# Shaping a nanobody against an immunity protein 35 domain

An arginine in a loop offers a binder both a positive charge to pair with and a long side chain to lie against. One marks this site on the immunity protein 35 domain-containing protein of Amycolatopsis sp. CA-230715, alongside a short strand and a largely hydrophobic patch of helix.

Target sequence: MLIEKCSRYYRDTLTDFTEGTRMTTEELDDLARAAVDNKPRMFSIYGTLRRYPEEPVIGWGMEFPDGDGTIFRFLGSSGIHTSESPERVFKLQQVIADVDFTWL

Starting nanobody: EVQLQESGGGLVQAGGSLRLSCAASGSLSNVYYQGWYRQAPGKQREVVAVIDPDGYGYYVDSVKGRFTISRDNAKNTVYLQMNSLKPEDTAVYYCNVQFNDEDGTEEWGKGTLVTVSS

Predicted complex (target, then binder):
């Protein structure tokens, strides 16, 4: 499947690729459809810090399909959080902050 | 690269105490949180306590008042003092560092077993 082929492209160095035929128009149409059908689910976590209850916090994340991981970032942060699931991100943030979770 | 090594696990009777240690090798810059997670048999790994860069500890409700997380920056070590232990605290305890970096780097220890007998 084209999604499985895409995973190979980003895993490997350029020296690991073999020559192949140019993708057909049909294969490119299938890839465009896959980008829509398999897009990550977005979510937000927002609320206030427990240590500083006057301070608002908000962040956004994406859950990649088929257990392919989760990324999350607080507004203004230079870094990201990675996790196996949005639930794990939320459970950690609930310990540190008074937050709610919403799918977008 | 940072490597984490837990110690201090063991067998203790209910009501007893243990102190877990997590020594880090390597640089600990740009850290979001350091913490302790636990995994009981047949259950998902769950957060227990975390400590922020300012040294403030945060706890899940089931351990508040019984467990204390602390850090010794000179020794590059995080501790979990566990008092008033209950059989339901029986689990493998893992230390963890979550970095504030562009790759979302996270490091785990190999775990230390805590068994609380009734």
């Amino acid at each position: 499947m084209l999604i499985e082929k895409c995973s190979r492209y980003y895993r490997d160095t350029l020296t690991d690729f073999t020559e192949g035929t140019r993708m057909t128009t049909e294969e490119l149409d299938d890839l465009a459809r896959a980008a829509v059908d398999n897009k990550p689910r977005m979510f937000s976590i927002y609320g206030t810090l427990r240590r500083y209850p006057e301070e608002p916090v908000i962040g956004w994340g994406m859950e990649f399909p088929d257990g392919d991981g989760t990324i999350f970032r607080f507004l203004g942060s230079s870094g990201i959080h990675t996790s196996e699931s949005p639930e794990r991100v939320f459970k950690l943030q609930q310990v540190i902050a008074d937050v709610d979770f919403t799918w977008l | 690269e940072v490597q984490l090594q837990e110690s201090g696990g063991g067998l203790v009777q209910a009501g007893g105490s243990l102190r877990l240690s997590c020594a880090a090798s390597g640089s600990l810059s740009n850290v979001y949180y350091q913490g302790w997670y636990r995994q009981a048999p047949g259950k998902q790994r769950e957060v227990v306590a975390v400590i922020d860069p300012d040294g403030y500890g945060y706890y899940v409700d089931s351990v508040k008042g019984r467990f204390t997380i602390s850090r010794d920056n000179a020794k590059n070590t995080v501790y979990l003092q566990m008092n008033s232990l209950k059989p339901e605290d029986t689990a493998v305890y893992y230390c963890n560092v979550q970095f504030n970096d562009e790759d979302g780097t996270e490091e785990w220890g190999k775990g230390t077993l805590v068994t609380v007998s009734s």

Numbering runs sequentially along each chain, without an antibody scheme. All structures and binding changes here are computed predictions, not observations. Each design is compared with the baseline, the best so far, and replacements are always in the nanobody.

## 1. Positions 56 and 104

In CDR2, Tyr56 rests against the target's Arg51; in CDR3, the Gly104 backbone hydrogen-bonds to the target's Thr82. What happens with glutamate in place of Tyr56 and tyrosine in place of Gly104?

Result: The design scores far below the baseline. It has no reliable modelled pose, and neither replacement can be singled out.

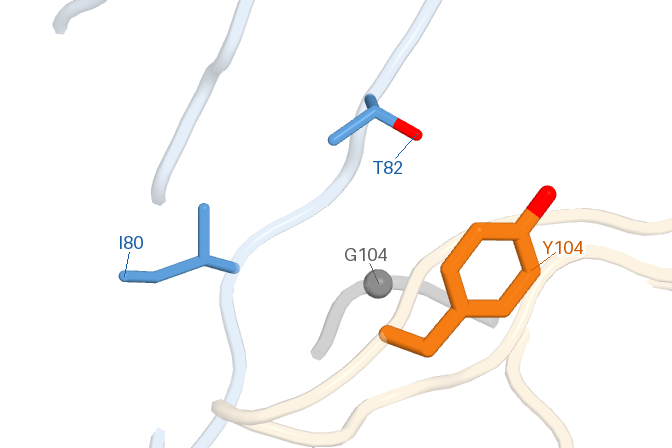
Tyrosine in place of Gly104 near the target's Ile80 and Thr82, with the old residue gray, the new one orange and the target's residues blue. Throughout, dashed lines are the polar contacts of just the one model drawn; a bond that most other predictions lack is treated as absent in the text.

## 2. Positions 56 and 98

Gln98 in CDR3 lies against the target's His81. How does arginine in place of Gln98 fare, with isoleucine in place of Tyr56, the ring beside Arg51?

Result: The pair is predicted to destabilize the complex greatly. The binder's position becomes uncertain, so contacts cannot explain the loss.

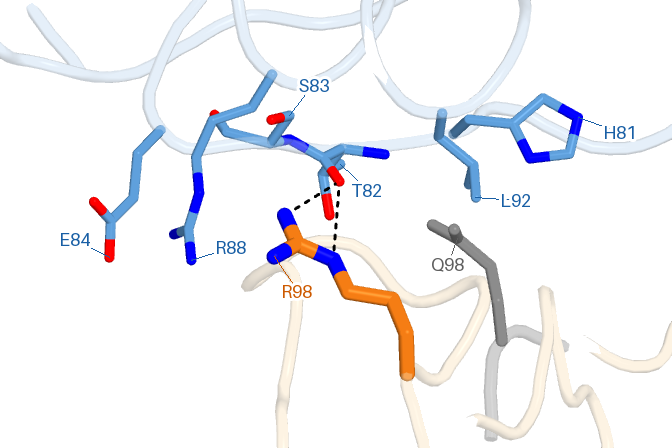
Arginine in place of Gln98, with the target's His81, Thr82, Arg88 and Leu92.

## 3. Position 59

Tyr59 in CDR2 only grazes the target's Val95. What does histidine in place of Tyr59 do?

Result: The score is essentially unchanged, and the baseline stays. Histidine also just brushes Val95, suggesting a peripheral position.

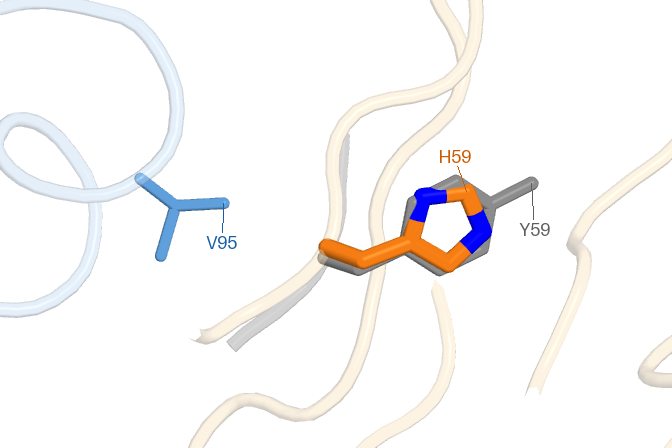
Histidine in place of Tyr59, near the target's Val95.

## 4. Positions 50 and 101

Val50 in CDR2 meets the target's Ile96, while Asp101 in CDR3 hydrogen-bonds to the target's Ile80, backbone to backbone. What follows from tryptophan in place of Val50 and histidine in place of Asp101?

Result: The modelled interface deteriorates sharply, leaving no dependable pose. Tryptophan may crowd the helix, but its effect cannot be separated from histidine's.

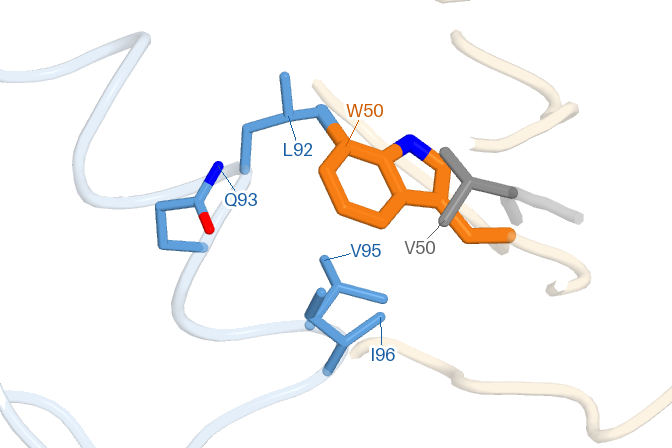
Tryptophan in place of Val50, with the target's Leu92, Gln93, Val95 and Ile96.

## 5. Positions 56 and 59

Tyr56 leans on the target's Arg51, and Tyr59 skims its Val95. How do arginine in place of Tyr56 and histidine in place of Tyr59 combine?

Result: The combination is computed to be unfavorable. Arg56 still touches Arg51 but brings like charges together, and the binder loses the Asp52 salt bridge to Arg51 and the Val50 contact with Ile96. Since His59 alone is neutral, repulsion from Arg56 is the likely cause.

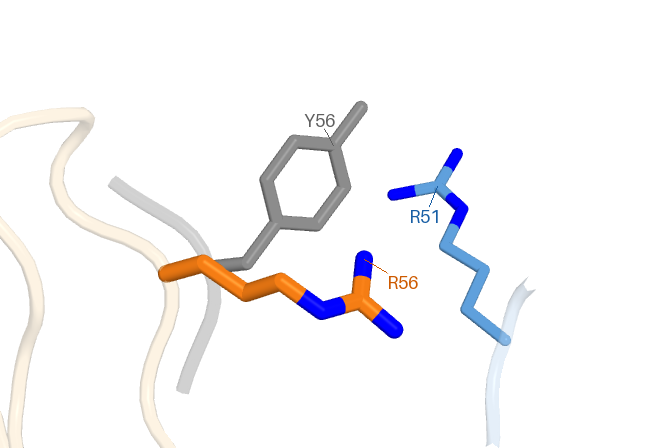
Arginine in place of Tyr56, beside the target's Arg51.

## 6. Position 101

Asp101 pairs its backbone with that of the target's Ile80. What is the effect of proline in place of Asp101?

Result: This is expected to reduce affinity, and no trustworthy pose emerges. Proline lacks an amide hydrogen and restricts the backbone, either of which could upset the pairing.

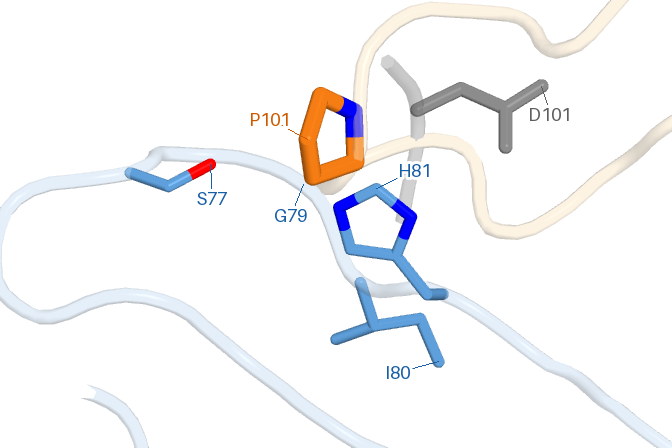
Proline in place of Asp101, overlaid on the earlier pose with the target's Ser77, Gly79, Ile80 and His81.

## 7. Positions 56 and 58

In CDR2, Tyr56 contacts the target's Arg51, and Tyr58 covers its Val95 and Ile96. What about glutamine in place of both Tyr56 and Tyr58?

Result: The score falls far below the baseline, with no reliable placement of the binder. Flexible polar side chains may be poor substitutes for these rings, though their separate effects are unknown.

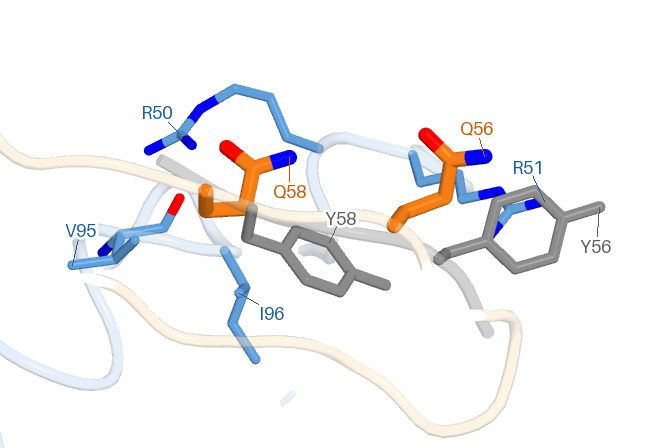
Glutamine in place of Tyr56 and Tyr58, with the target's Arg50, Arg51, Val95 and Ile96.

## 8. Position 52

Asp52 in CDR2 forms a salt bridge with the target's Arg51. What changes with glutamate in place of Asp52?

Result: The replacement is predicted to stabilize the complex, and Glu52 enters the baseline. The salt bridge persists; the longer side chain may reach the arginine more comfortably.

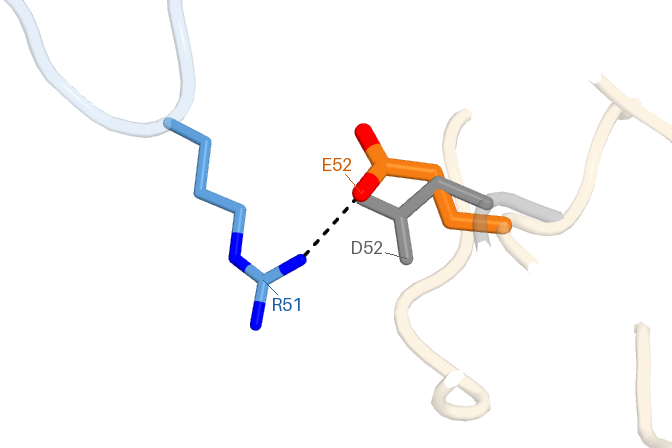
Glutamate in place of Asp52, beside the target's Arg51.

## 9. Positions 103 and 104

In CDR3, Asp103 hardly reaches the target's Ile80 and Thr82, while the Gly104 backbone hydrogen-bonds to Thr82. What comes of tryptophan in place of Asp103 and leucine in place of Gly104?

Result: The modelled interface improves, and both are carried forward. Trp103 lies on Ile80 and Thr82, and Leu104 on Gly79, Ile80 and His81. The binder shifts, gaining hydrogen bonds from the Glu102 backbone to Ile80's backbone and from the Arg45 backbone to the target's Arg88. Tyr32 loses its hydrogen bonds to the target's Ser77 and Gly79, and Val50 leaves Ile96. Covering the strand with nonpolar side chains probably outweighs those losses.

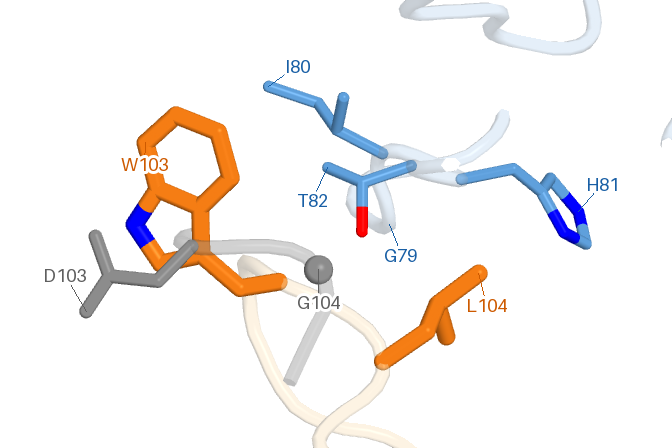
Tryptophan in place of Asp103 and leucine in place of Gly104, with the target's Gly79, Ile80, His81 and Thr82.

## 10. Positions 101 and 103

Asp101 now only skims the target's Gly79, and Trp103 covers its Ile80 and Thr82. How do isoleucine in place of Asp101 and tyrosine in place of Trp103 fare?

Result: Together they are expected to reduce affinity greatly. Ile101 merely brushes Ser78 and Gly79, and Tyr103 scarcely reaches Ile80. The binder's Arg45 and Glu102 hydrogen bonds disappear, as does a contact between Tyr58 and Arg51. The smaller ring may cover too little, although Ile101 could also contribute.

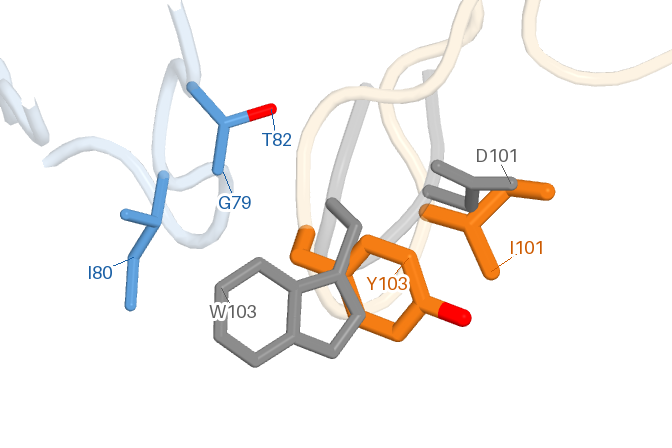
Isoleucine in place of Asp101 and tyrosine in place of Trp103, with the target's Gly79, Ile80 and Thr82.

## 11. Positions 32 and 52

Tyr32 in CDR1 grazes the target's His81, and Glu52 pairs with its Arg51. What happens with tryptophan in place of Tyr32 and leucine in place of Glu52?

Result: The pair is computed to be strongly unfavorable. In a shifted pose, Trp32 meets the target's Phe74 and His81, Tyr33 its Leu92, and Trp108 its Arg88. However, Leu52 hardly touches Arg51, Tyr58 leaves it, and the Arg45 hydrogen bond goes. Losing the salt bridge is a plausible cause, though not an isolated one.

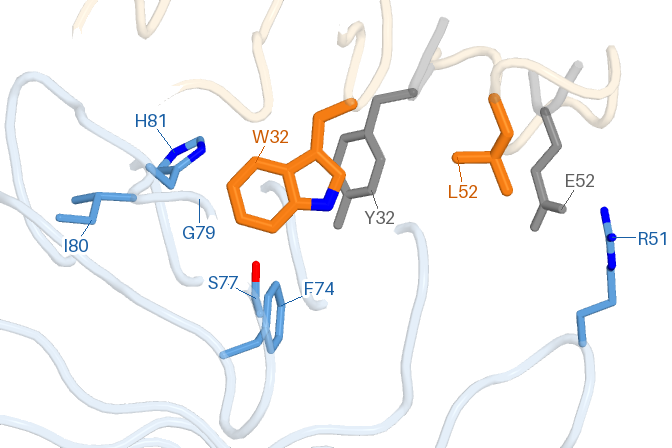
Tryptophan in place of Tyr32 and leucine in place of Glu52, with the target's Arg51, Phe74 and His81.

## 12. Position 56

Tyr56 still lies along the target's Arg51. What does tryptophan in place of Tyr56 do?

Result: The design scores level with the baseline and is not kept. Tryptophan also rests on Arg51, suggesting that either aromatic face suits the arginine.

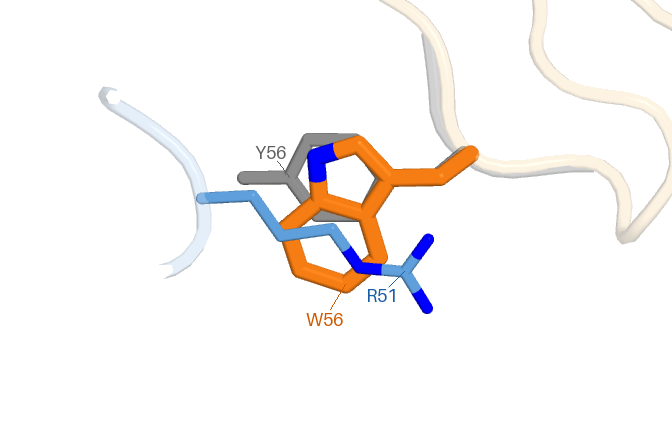
Tryptophan in place of Tyr56, beside the target's Arg51.

## 13. Position 33

Tyr33 in CDR1 sits against the target's Ile96. What is the effect of glutamine in place of Tyr33?

Result: Predicted affinity holds about steady, and tyrosine stays. Glutamine only brushes the target's Leu92 and Ile96, so the ring's contact seems dispensable.

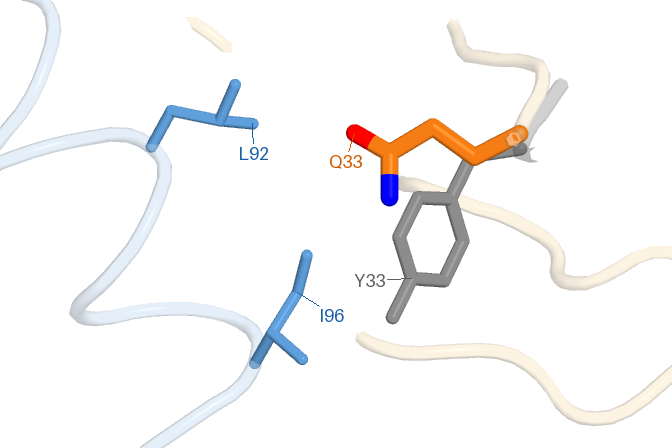
Glutamine in place of Tyr33, with the target's Leu92 and Ile96.

## 14. Position 104

Leu104 spans the target's Gly79, Ile80 and His81. How does threonine in place of Leu104 compare?

Result: The modelled interface deteriorates. Threonine touches Ile80 and His81 and hydrogen-bonds to the Ile80 backbone. Tyr32 regains Ser77 and Val50 regains Ile96, but the Arg45 and Glu102 hydrogen bonds vanish. Leucine's larger nonpolar surface may better support the backbone pairing.

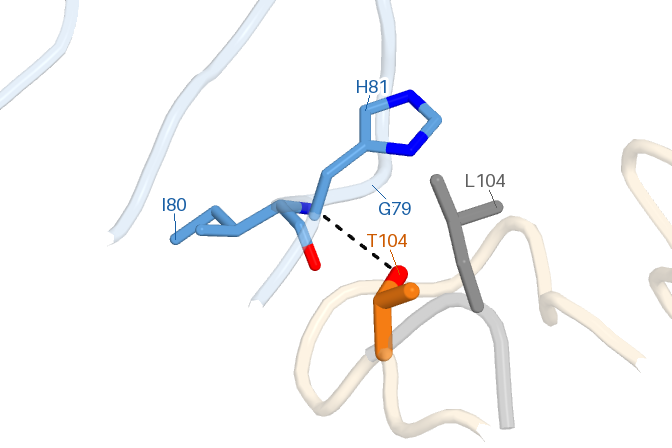
Threonine in place of Leu104, with the target's Gly79, Ile80 and His81.

## 15. Positions 29 and 96

Neither Ser29 in CDR1 nor Asn96 in CDR3 touches the target consistently. What follows from isoleucine in place of Ser29 and tryptophan in place of Asn96?

Result: The pair is expected to enhance affinity, and both join the baseline. Trp96 reaches the target's Leu92, while Ile29 makes no lasting contact. Val50 returns to Ile96, Gln98 hydrogen-bonds to His81, and Glu106 forms a salt bridge with Arg88, although the Arg45 bond is lost. Added hydrophobic contact may explain the gain, but an indirect role for Ile29 remains possible.

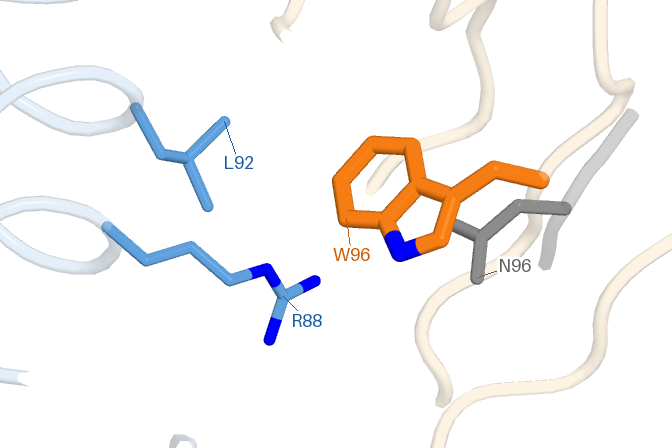
Tryptophan in place of Asn96, with the target's Arg88 and Leu92.

## 16. Position 56

Tyr56 remains against the target's Arg51. With Ile29 and Trp96 present, what does tryptophan in place of Tyr56 do?

Result: The replacement is computed to be neutral, so the baseline stands. The larger ring contacts Arg51 with no evident advantage.

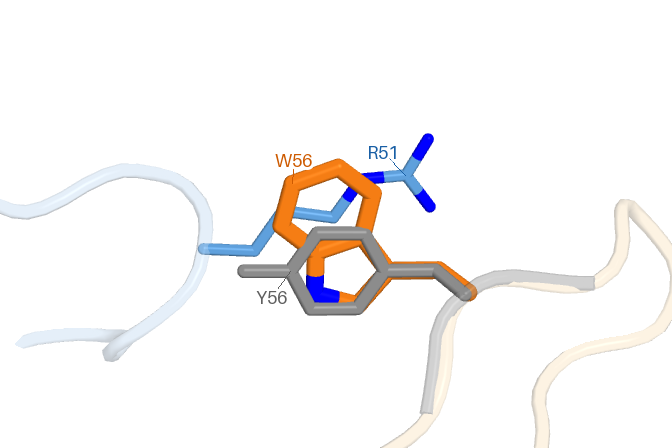
Tryptophan in place of Tyr56, next to the target's Arg51.

## What this target wants

Design 15 is the best overall, carrying Ile29, Glu52, Trp96, Trp103 and Leu104. It scores far above the start, and its interface is predicted with confidence.

Final nanobody: EVQLQESGGGLVQAGGSLRLSCAASGSLINVYYQGWYRQAPGKQREVVAVIEPDGYGYYVDSVKGRFTISRDNAKNTVYLQMNSLKPEDTAVYYCWVQFNDEWLTEEWGKGTLVTVSS

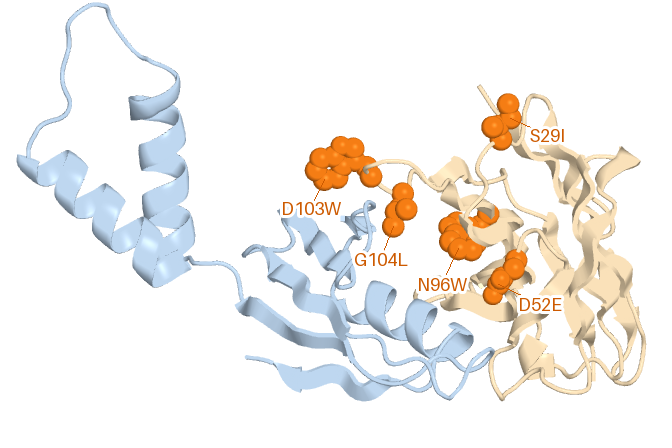
The final complex, with the target pale blue, the binder pale orange and side chains that differ from the start as orange spheres.

Around the target's Arg51, the predictions favor acids and aromatic rings: the binder's Glu52 and Asp54 form salt bridges, while Tyr58 and either tyrosine or tryptophan at 56 lie against it.

Along the target's Gly79 to Thr82, they favor the bulky, nonpolar Trp103 and Leu104, with backbone pairing from Glu102 and a Gln98 hydrogen bond to His81. On the helix, the binder's Val47, Val50, Tyr58 and Trp96 cover Leu92, Val95 and Ile96, while Glu106 pairs with Arg88. Binder positions 33 and 59 appear more tolerant.

The predictions argue against positive charge at 56, threonine at 104 and, in the starting pose, proline at 101. Removing the acid at 52, shrinking Trp103, enlarging Val50, putting arginine at 98 and giving up the rings at 56 and 58 also look risky, though each is tested only alongside another replacement.